# Meeting a Charged Helical Surface: An Antibody Fv Against a RelE/ParE-Family Toxin

The target is a type II toxin-antitoxin system toxin of the RelE/ParE family, from an Ignavibacteriales bacterium. In nature, such toxins are held in check by a partner antitoxin. The structures and the rankings described here are all computed; nothing has been measured, and whether any of these designs binds is unknown.

The binder is an antibody Fv, with a heavy-chain domain (VH) and a light-chain domain (VL). Residues are numbered sequentially along each chain, not by an antibody numbering scheme.

Target sequence: MNFIVNFTFDAAADLKEIYKYILFNDSERSADNFVDNLRSKCLELKSYPHRGHVPPELQLLHIQDFLEIHYKTYRIIYRINKKDVLIHCILDGRREMEKLLQERLLG

Starting design, VH then VL: VH: EVKLQQSGAELARPGTSVKLSCKASGYTSTVYLIQWIKQRPGQGLEWIGAVLIDDNLARFSQKFKGKATLTADKSSSTAYMQLSSLSSEDSAVYFCARTLNSGGSSKKKKKDYWGQGTSVTVSA VL: DIVMTQSQKFMSTSIGDRVSITCKASQNIDEALAWYQQKPGQSPKLLIYSTSTRYTGVPDRFIGSESGTDFTLTISNMQSEDLADYFCQQSFTGNLAFGAGTKLELK

Modelled complex:
């Protein structure tokens, strides 16, 4: 049974910023390849929605509603609700993550 | 139908500036680099730089830093190039383009588009 | 910066001939090599990208190949409409670079 994978407005904006960063600093070819592969990684959750793990930063706060998968240095944070997978954010894992995750997911 | 429409020919005096435009139409996104290329009469193609229309951010060949300024207006999907301190060596045809990146999995999504060129003549 | 060298500025040829135009990159650029055709008063037109892939509408007689950093555009059965300038172009990096060009002329 397949889940429906959707991106929040914020996650779509994250993808757009990743694309623009690579486009400007590298090449259009690199940006297209990277974002296509990242999007494909997200779409694997159609068939394997529970393959991620709880982000350690959230687990320390006893928050287990979010799961994460990775693509390169990026952390893809999502939640499952019934048959829907909702991608909440896509963040560069080289950044300071604890504070950033709290700001993006908990508001 | 995607088009890059460039502004008309420019006749300028040495030491002045000109501003060329390149209007992109038929696009559904503003997340593109518009490339600028110089070609002097009977000579080859020189890459000047590129502008990301969405963010109005520019990248330049080292040769053209200080000579060319690239900007963009996202709302009109128009890229601009200003050439400063004009000399006879700036007399050329200037193209804007959205070139196909060679290689990669995205070649089916994008096509190679060139403007018609803008002639700049700097008269002594 | 990557330098693209086309050592032959002019090439004399005849209708029906096989002609080969060469281009050398100053470093490895993988397959990120394109060939453009330009006729007087016109914008460049893409012929070959990714070293050997023909762009839409380009006749089969245009053949791209490589050996290391040496790239070749071959026209297997030269036609009168093929008399033009030919440029190679690298896009391995975002700093695009063109060869100086090779002009095909009739003998």
């Amino acid at each position: 049974m397949n889940f429906i994978v959707n991106f929040t407005f914020d996650a779509a904006a994250d993808l757009k910023e990743i694309y623009k960063y690579i486009l400007f600093n590298d090449s259009e070819r690199s940006a297209d390849n990277f974002v296509d592969n990242l999007r494909s990684k997200c779409l694997e959750l159609k068939s394997y929605p529970h393959r991620g793990h709880v982000p350690p930063e959230l687990q320390l706060l006893h928050i287990q509603d979010f799961l994460e998968i990775h693509y390169k240095t990026y952390r893809i944070i999502y939640r499952i609700n019934k048959k829907d997978v909702l991608i909440h954010c896509i963040l560069d894992g080289r950044r300071e993550m604890e504070k950033l995750l709290q700001e993006r997911l908990l508001g | 139908e995607v088009k890059l429409q460039q502004s008309g020919a420019e006749l300028a005096r040495p030491g002045t500036s000109v501003k060329l435009s390149c209007k992109a139409s038929g696009y559904t996104s503003t997340v593109y680099l518009i490339q600028w290329i110089k070609q002097r009469p009977g000579q080859g193609l020189e890459w000047i730089g590129a502008v990301l229309i969405d963010d109005n951010l520019a990248r330049f060949s080292q040769k053209f830093k200080g000579k060319a300024t690239l900007t963009a207006d996202k709302s009109s999907s128009t890229a601009y190039m200003q050439l400063s301190s004009l000399s006879s060596e700036d007399s050329a045809v200037y193209f804007c383009a959205r070139t196909l990146n060679s290689g990669g999995s995205s070649k089916k999504k994008k096509k190679d588009y060139w403007g018609q060129g803008t002639s700049v003549t700097v008269s002594a | 910066d990557i330098v693209m060298t086309q050592s032959q500025k002019f090439m004399s040829t005849s209708i029906g001939d096989r002609v080969s135009i060469t281009c050398k990159a100053s470093q490895n650029i993988d397959e990120a090599l394109a060939w453009y055709q330009q006729k007087p008063g016109q914008s460049p037109k893409l012929l070959i990208y990714s070293t050997s892939t023909r762009y839409t509408g380009v006749p089969d007689r245009f053949i791209g190949s490589e050996s290391g950093t040496d790239f070749t555009l071959t026209i297997s059965n030269m036609q009168s409409e093929d008399l033009a300038d030919y440029f190679c172009q690298q896009s391995f990096t975002g700093n695009l670079a063109f060869g100086a060009g090779t002009k095909l002329e009739l003998k």

The chemical problem is a helical surface of mixed character. At one end, target Lys16 and Lys20 offer positive charge beside Tyr19. In the middle, target Leu23 and Phe24 form a small greasy patch. Beyond them, Asp26, Glu28, Arg29, Asp32 and Asp36 mix both charges, mostly negative. A binder must answer each zone without spoiling its neighbour. In the starting model, CDR-H1 and CDR-H2 cover the lysines and the greasy patch, while CDR-H3 reaches towards the acidic end and CDR-L3 touches Asp26.

## VH Leu33 to Asn with VH Arg59 to Tyr

This paired variant ranks worse than the starting design, which stays the current lead. In the lead, Leu33 in CDR-H1 rests against target Leu23, and the Arg59 side chain in CDR-H2 hydrogen-bonds to the backbone of target Phe24. Neither replacement is placed with confidence in the model. Asn is a poorer match than Leu for a greasy neighbour, and Tyr may not recover the arginine's hydrogen bond, but the pair cannot show which swap matters.

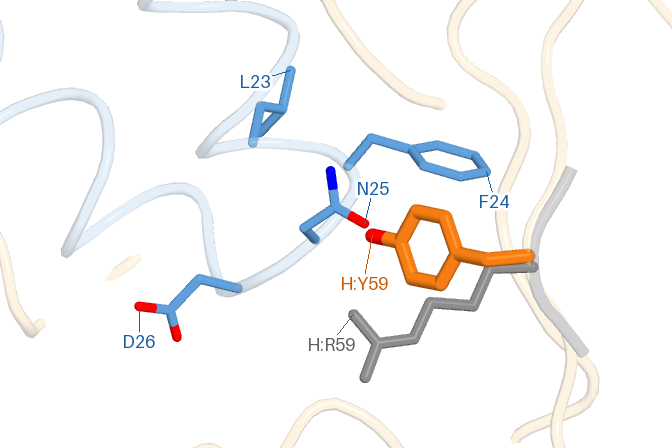
VH Arg59 to Tyr, with the variant laid onto the earlier design's pose: old side chain in gray, new one in orange, and target Leu23, Phe24, Asn25 and Asp26 in blue. In every panel, a dashed line is a polar contact in that particular model; the text follows the consensus of the predictions, so the two can differ.

## VH Leu57 to Lys

Predicted affinity increases with this CDR-H2 swap, and the variant becomes the current lead. Leu57 lies against target Phe24, and Lys57 keeps that contact. A likely reason is that lysine's long hydrocarbon chain can still cover the ring while its charged end stays in water. The contacts themselves show no new partner for the charge.

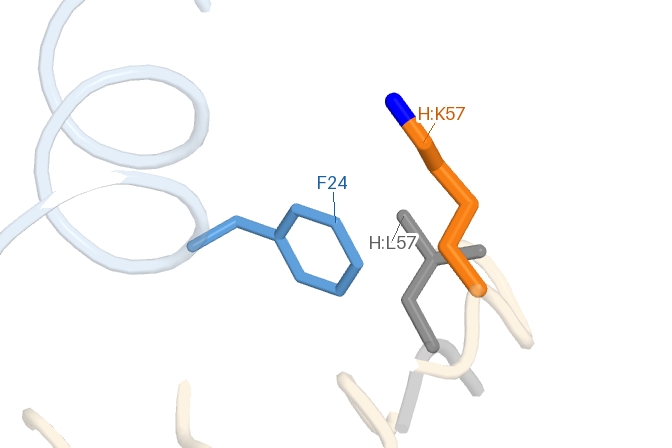
VH Leu57 to Lys beside target Phe24.

## VH Leu33 to Tyr

The variant ranks worse, so Leu33 is retained. Tyr33 still packs against target Leu23, yet nearby VH Val31 loses its contact with target Lys20. The larger ring may crowd CDR-H1, making the greasy contact cost more than it returns.

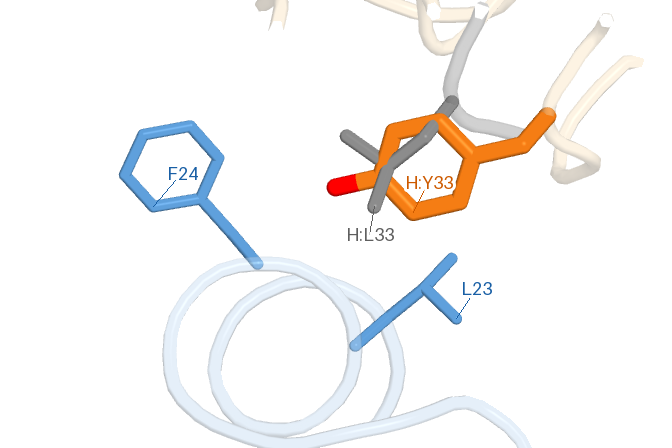
VH Leu33 to Tyr, with target Leu23 and Phe24.

## VH Asp55 to Leu with VH Gly104 to Ser

Predicted affinity decreases sharply for this pair, and the current lead is unchanged. Asp55 in CDR-H2 forms a salt bridge with target Lys20, which an uncharged Leu cannot replace. Gly104 in CDR-H3 has no steady target contact beforehand, and neither new side chain is confidently placed. Loss of the salt bridge is a plausible cause, but Gly104 to Ser comes with it and could also contribute.

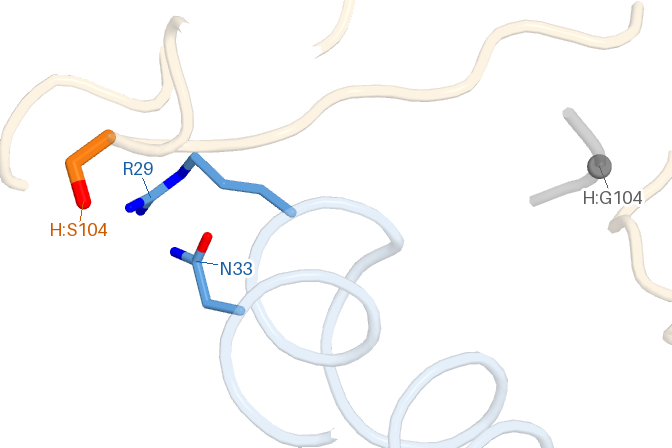
VH Gly104 to Ser, with the variant laid onto the earlier design's pose and target Arg29 and Asn33 drawn.

## VH Thr99 to Ala

Predicted affinity is essentially unchanged, and the current lead keeps Thr99. This CDR-H3 residue only grazes target Glu28, and Ala99 makes no steady contact at all. Trimming a side chain that contributes so little would be expected to matter little.

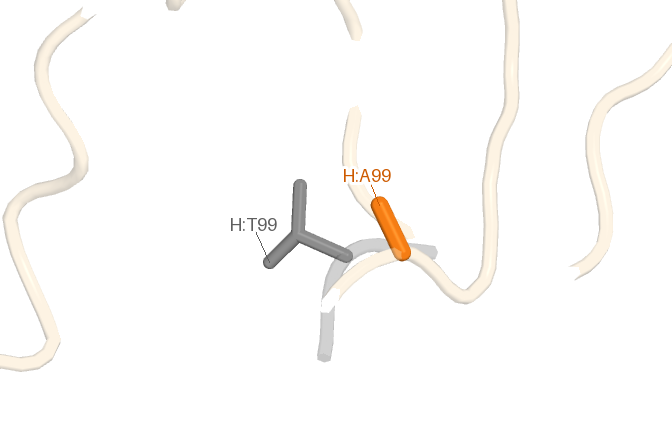
VH Thr99 to Ala, where no target residue lies close enough to be drawn.

## VH Gly103 to Lys with VL Gly94 to Ser

The double variant ranks better and becomes the current lead. Gly103 in CDR-H3 has no steady target contact, whereas Lys103 packs against target Asp26, forms a salt bridge with it, and hydrogen-bonds through its own backbone to target Ser27. In CDR-L3, Gly94 is at the edge of Asp26; the Ser94 side chain now hydrogen-bonds to the backbone of target Asn25.

The binder also shifts, bringing VH Arg98 into a salt bridge with target Glu28. Placing positive charge near these acids is a reasonable explanation, though the two swaps are not separated.

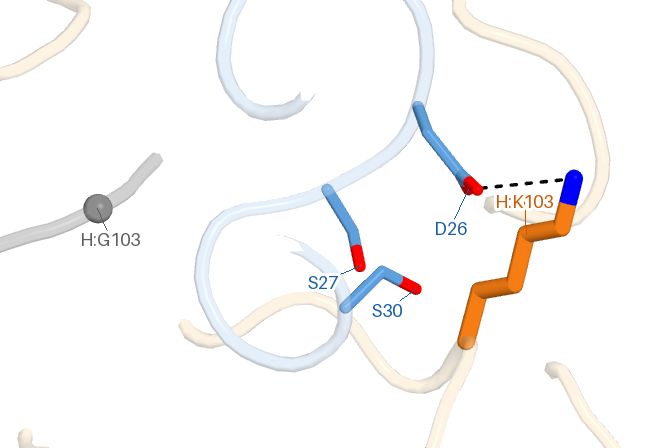
VH Gly103 to Lys, with the old binder laid onto the new pose and target Asp26, Ser27 and Ser30 drawn.

## VH Lys57 to Trp

This variant ranks far worse, and Lys57 stays in the current lead. The lysine packs on target Phe24; the tryptophan has no confident position. Aromatic character alone evidently does not secure a place beside Phe24 in the model, perhaps because the rigid, bulky indole fits less easily than a flexible lysine chain.

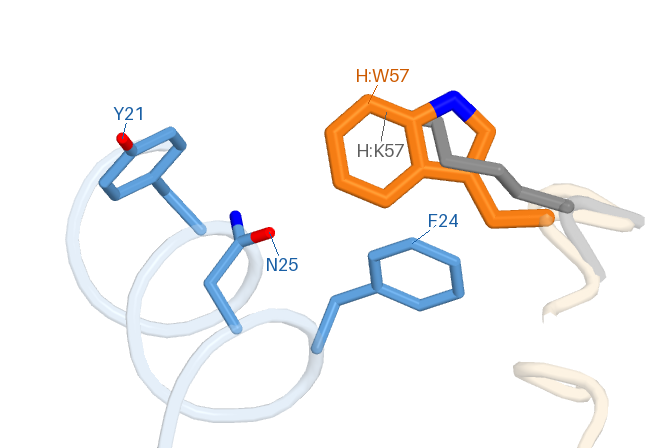
VH Lys57 to Trp, with the variant laid onto the earlier design's pose and target Tyr21, Phe24 and Asn25 drawn.

## VH Asn101 to Trp

A large drop in predicted affinity follows, so the current lead keeps Asn101. In this pose, the CDR-H3 asparagine packs on target Ser27. Trp101 only skims Glu28 and Asp32, while VH Leu33 loses Phe24 and the backbone of VH Gly104 loses its hydrogen bond to Arg29. The much larger side chain may disturb how the loop settles.

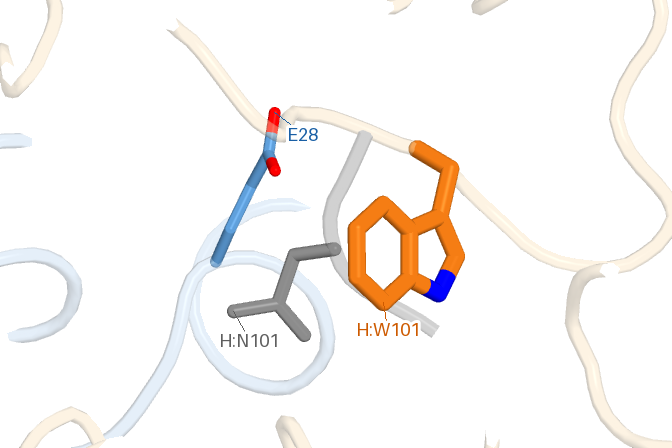
VH Asn101 to Trp, with the old binder laid onto the new pose and target Glu28 drawn.

## VH Asp54 to Tyr

The variant ranks far worse and is not carried forward. Asp54 in CDR-H2 bridges to both target Lys16 and Lys20; Tyr54 has no steady target contact. The binder shifts, and VH Ser102 and Lys110 gain contacts with the target, but these do not rescue the ranking. Losing negative charge opposite two lysines is the simplest explanation.

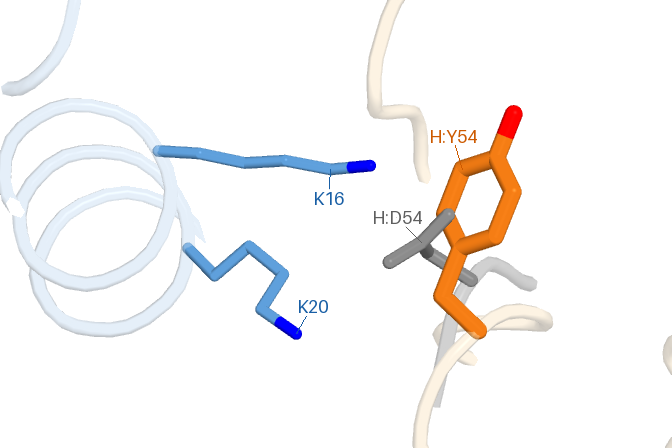
VH Asp54 to Tyr, with target Lys16 and Lys20.

## VH Arg59 to Tyr

On its own, this swap brings a steep decrease in predicted affinity, and Arg59 remains in the current lead. The arginine packs on target Phe24 and its side chain hydrogen-bonds to that residue's backbone. Tyr59 is not confidently placed, so neither contact can be counted on. The polar, flexible arginine seems better suited to this spot than a shorter aromatic side chain.

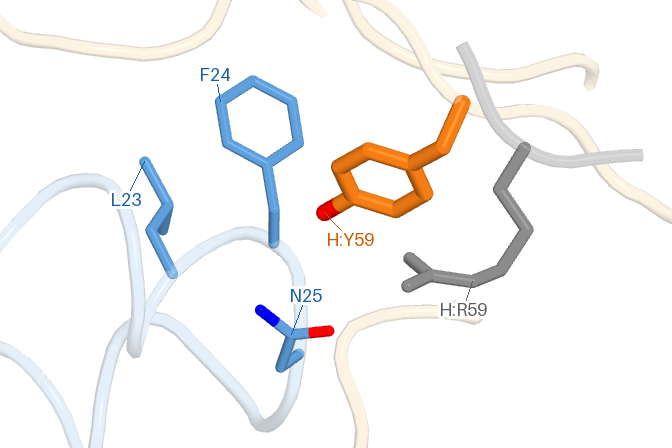
VH Arg59 to Tyr in the context of the later lead, with target Leu23, Phe24 and Asn25.

## VH Arg59 to Trp with VH Ser102 to Asp

This pair also ranks far worse, leaving the current lead in place. Trp59 packs on target Lys20 and Phe24 but lacks the arginine's hydrogen bond. In CDR-H3, the backbone of Ser102 hydrogen-bonds to target Arg29, while Asp102 has no steady contact. The whole pose differs, so the loss cannot be assigned to either swap. Still, it shows that packing on Phe24 is not sufficient by itself.

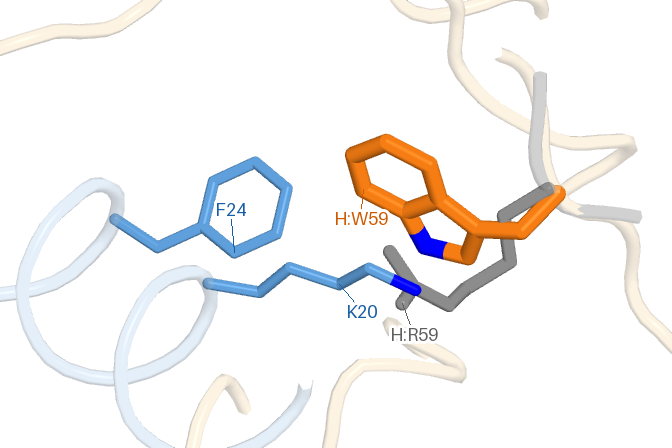
VH Arg59 to Trp, with the old binder laid onto the new pose and target Lys20 and Phe24 drawn.

## VH Ser106 to Gly

Predicted affinity increases, and this variant becomes the current lead. Ser106 in CDR-H3 packs on target Arg29, whereas Gly106 merely approaches Asp36. The gain therefore does not come from a stronger contact at the swapped position.

Instead, the pose shifts: VH Asn101 moves from Ser27 to Glu28, and VH Ser102 packs on Glu28 and hydrogen-bonds to Asp32. VH Leu33 loses Phe24, and VH Arg98 loses its salt bridge with Glu28. Glycine's small size and flexibility may let the loop resettle.

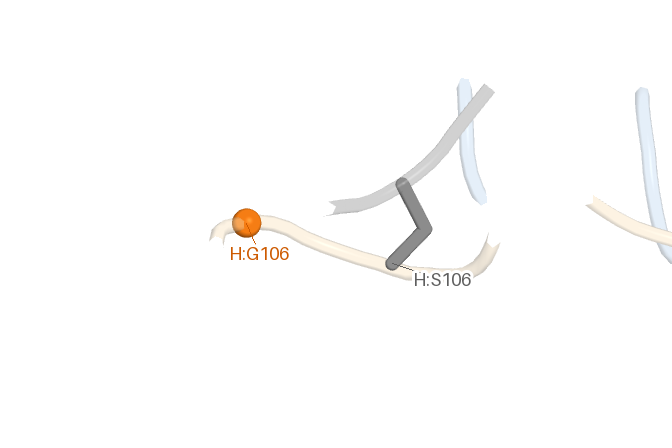
VH Ser106 to Gly, with the old binder laid onto the new pose and no target residue close enough to be drawn.

## VH Gly104 to Glu with VL Ser91 to Asp

The variant ranks far worse, and the current lead stands. Gly104 in CDR-H3 lies at the fringe of target Asp32 and Asp36; Glu104 makes no steady contact. In CDR-L3, Ser91 only brushes Ser27, while Asp91 gains a salt bridge with Arg29. That gain does not offset the loss of Ser102's contacts with Glu28 and Asp32. Added negative charge near an acidic region may be unfavorable, but the pair leaves the blame open.

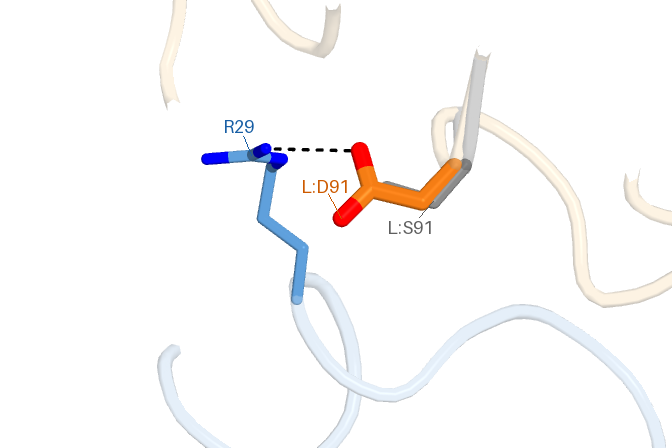
VL Ser91 to Asp, with target Arg29.

## VH Ile53 to Val with VH Asn101 to Trp

Predicted affinity falls far below that of the current lead, which is retained. Position 53 in CDR-H2 has no steady target contact before or after. Trp101 exchanges Asn101's packing on Glu28 for packing on Asp32, and Ser102 loses its contacts with both acids. New salt bridges, from VH Lys108 to Asp36 and VL Glu31 to Arg29, do not compensate. Disruption by the bulky Trp is plausible, though this variant does not isolate it.

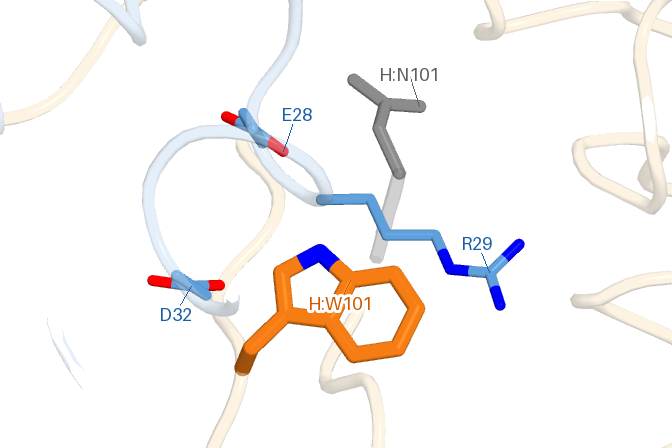
VH Asn101 to Trp, made alongside Ile53 to Val, with the old binder laid onto the new pose and target Glu28, Arg29 and Asp32 drawn.

## VH Asn101 to Trp, in the Shifted Pose

Alone in this newer background, the swap again ranks far worse, and Asn101 stays. Trp101 packs more broadly, on target Glu28, Arg29 and Asp32, and VH Lys108 gains a salt bridge with Asp36. However, Ser102 loses Glu28 and Asp32, and VH Leu52 loses Phe24. The inference is that a large ring gains surface here at its neighbours' expense.

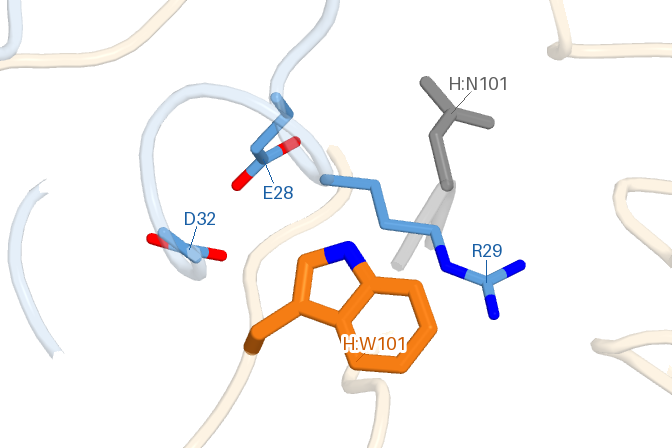
VH Asn101 to Trp as a single swap, with the old binder laid onto the new pose and target Glu28, Arg29 and Asp32 drawn.

## VL Ser91 to Asp

By itself, this swap causes a large decrease in predicted affinity, so Ser91 remains in the current lead. Asp91, like Ser91, only brushes target Ser27. Elsewhere, Ser102 loses Glu28 and Asp32, and VH Ser105 loses its hydrogen bond to Asp36. A new negative charge near Asp26 and Glu28 may be unwelcome, but the local contacts do not fully explain so large a drop.

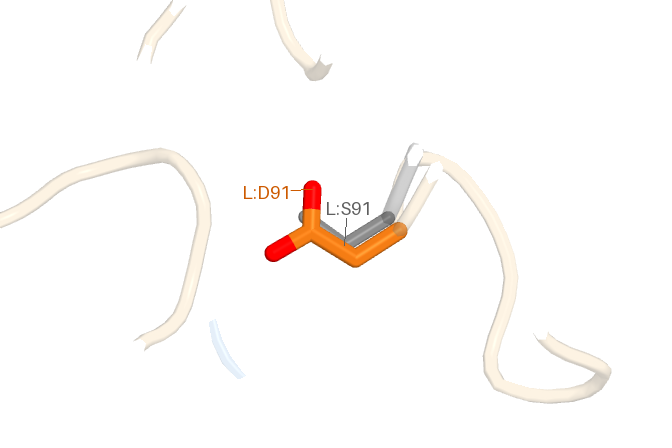
VL Ser91 to Asp, with no target residue close enough to be drawn.

## VL Leu33 to Val with VL Ser91 to Asp

This variant ranks far worse, and the current lead does not change. Leu33 in CDR-L1 has no steady target contact, nor does Val33; Asp91 has none either. The same Ser102 and Ser105 contacts disappear. Because Ser91 to Asp is damaging alone, it probably contributes here, while the effect of Val33 remains unknown.

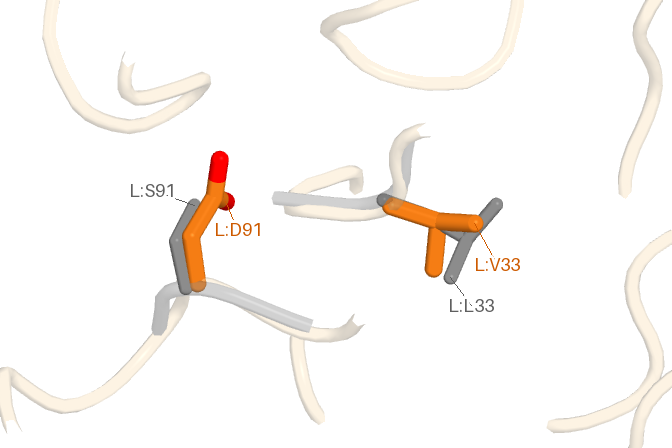
VL Ser91 to Asp and VL Leu33 to Val, with the old binder laid onto the new pose and no target residue close enough to be drawn.

## VH Lys110 to Leu with VL Ser91 to Asp

Again the ranking is far worse, and the current lead is kept. Lys110 in CDR-H3 hydrogen-bonds to target Tyr19 and forms salt bridges with Glu28 and Asp32. Leu110 packs on Arg29 instead, and Asp91 has no steady contact. Leucine cannot replace lysine's charge, a likely handicap opposite two acids, but its share of the loss is not separable from that of Asp91.

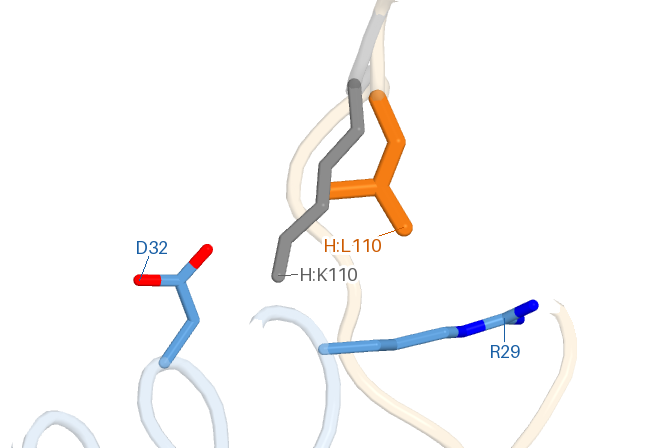
VH Lys110 to Leu, with the old binder laid onto the new pose and target Arg29 and Asp32 drawn.

## The Best Design

The variant with VH Ser106 to Gly remains the overall best. It also carries VH Leu57 to Lys, VH Gly103 to Lys and VL Gly94 to Ser, and it ranks far better than the starting design. Its modelled interface is moderately confident.

Final design, VH then VL: VH: EVKLQQSGAELARPGTSVKLSCKASGYTSTVYLIQWIKQRPGQGLEWIGAVLIDDNKARFSQKFKGKATLTADKSSSTAYMQLSSLSSEDSAVYFCARTLNSKGSGKKKKKDYWGQGTSVTVSA VL: DIVMTQSQKFMSTSIGDRVSITCKASQNIDEALAWYQQKPGQSPKLLIYSTSTRYTGVPDRFIGSESGTDFTLTISNMQSEDLADYFCQQSFTSNLAFGAGTKLELK

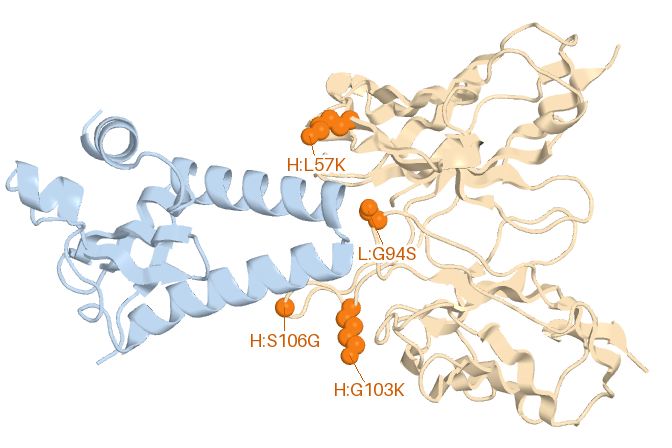
The whole final complex, with the target in pale blue, the binder in pale orange, and the side chains that differ from the start as orange spheres.

## What This Target Wants from a Binder

The predictions favor negative charge from CDR-H2 opposite target Lys16 and Lys20. Asp54 has the clearest support; Asp55 makes a matching salt bridge, but its replacement was tested only alongside another swap.

Around Phe24, they favor flexible side chains that combine hydrocarbon with polarity: Lys at VH 57 and Arg at VH 59. Trp at 57 and Tyr at 59 are best avoided. Leu33 suits the greasy patch better than Tyr; Asn there is less certain, having been tried only in a pair.

Towards Glu28, Asp32 and Asp36, CDR-H3 is best served by compact polar residues and positive charge. Asn101 is consistently preferred to Trp, Ser102 and Ser105 make useful-looking polar contacts, and Lys110 is well matched to the acids, though its own test was confounded. Gly106 helps the ranking without a strong contact of its own. Lys103 and VL Ser94 arrived together, so their separate worth is unknown, and Lys103's salt bridge is not among the final design's listed contacts.

In CDR-L3, Ser91 should not become Asp. More broadly, a new contact is no guarantee of a better design: several variants gain packing or a salt bridge and still rank far worse. The predictions favor matching charge and size at each position while preserving the contacts around it.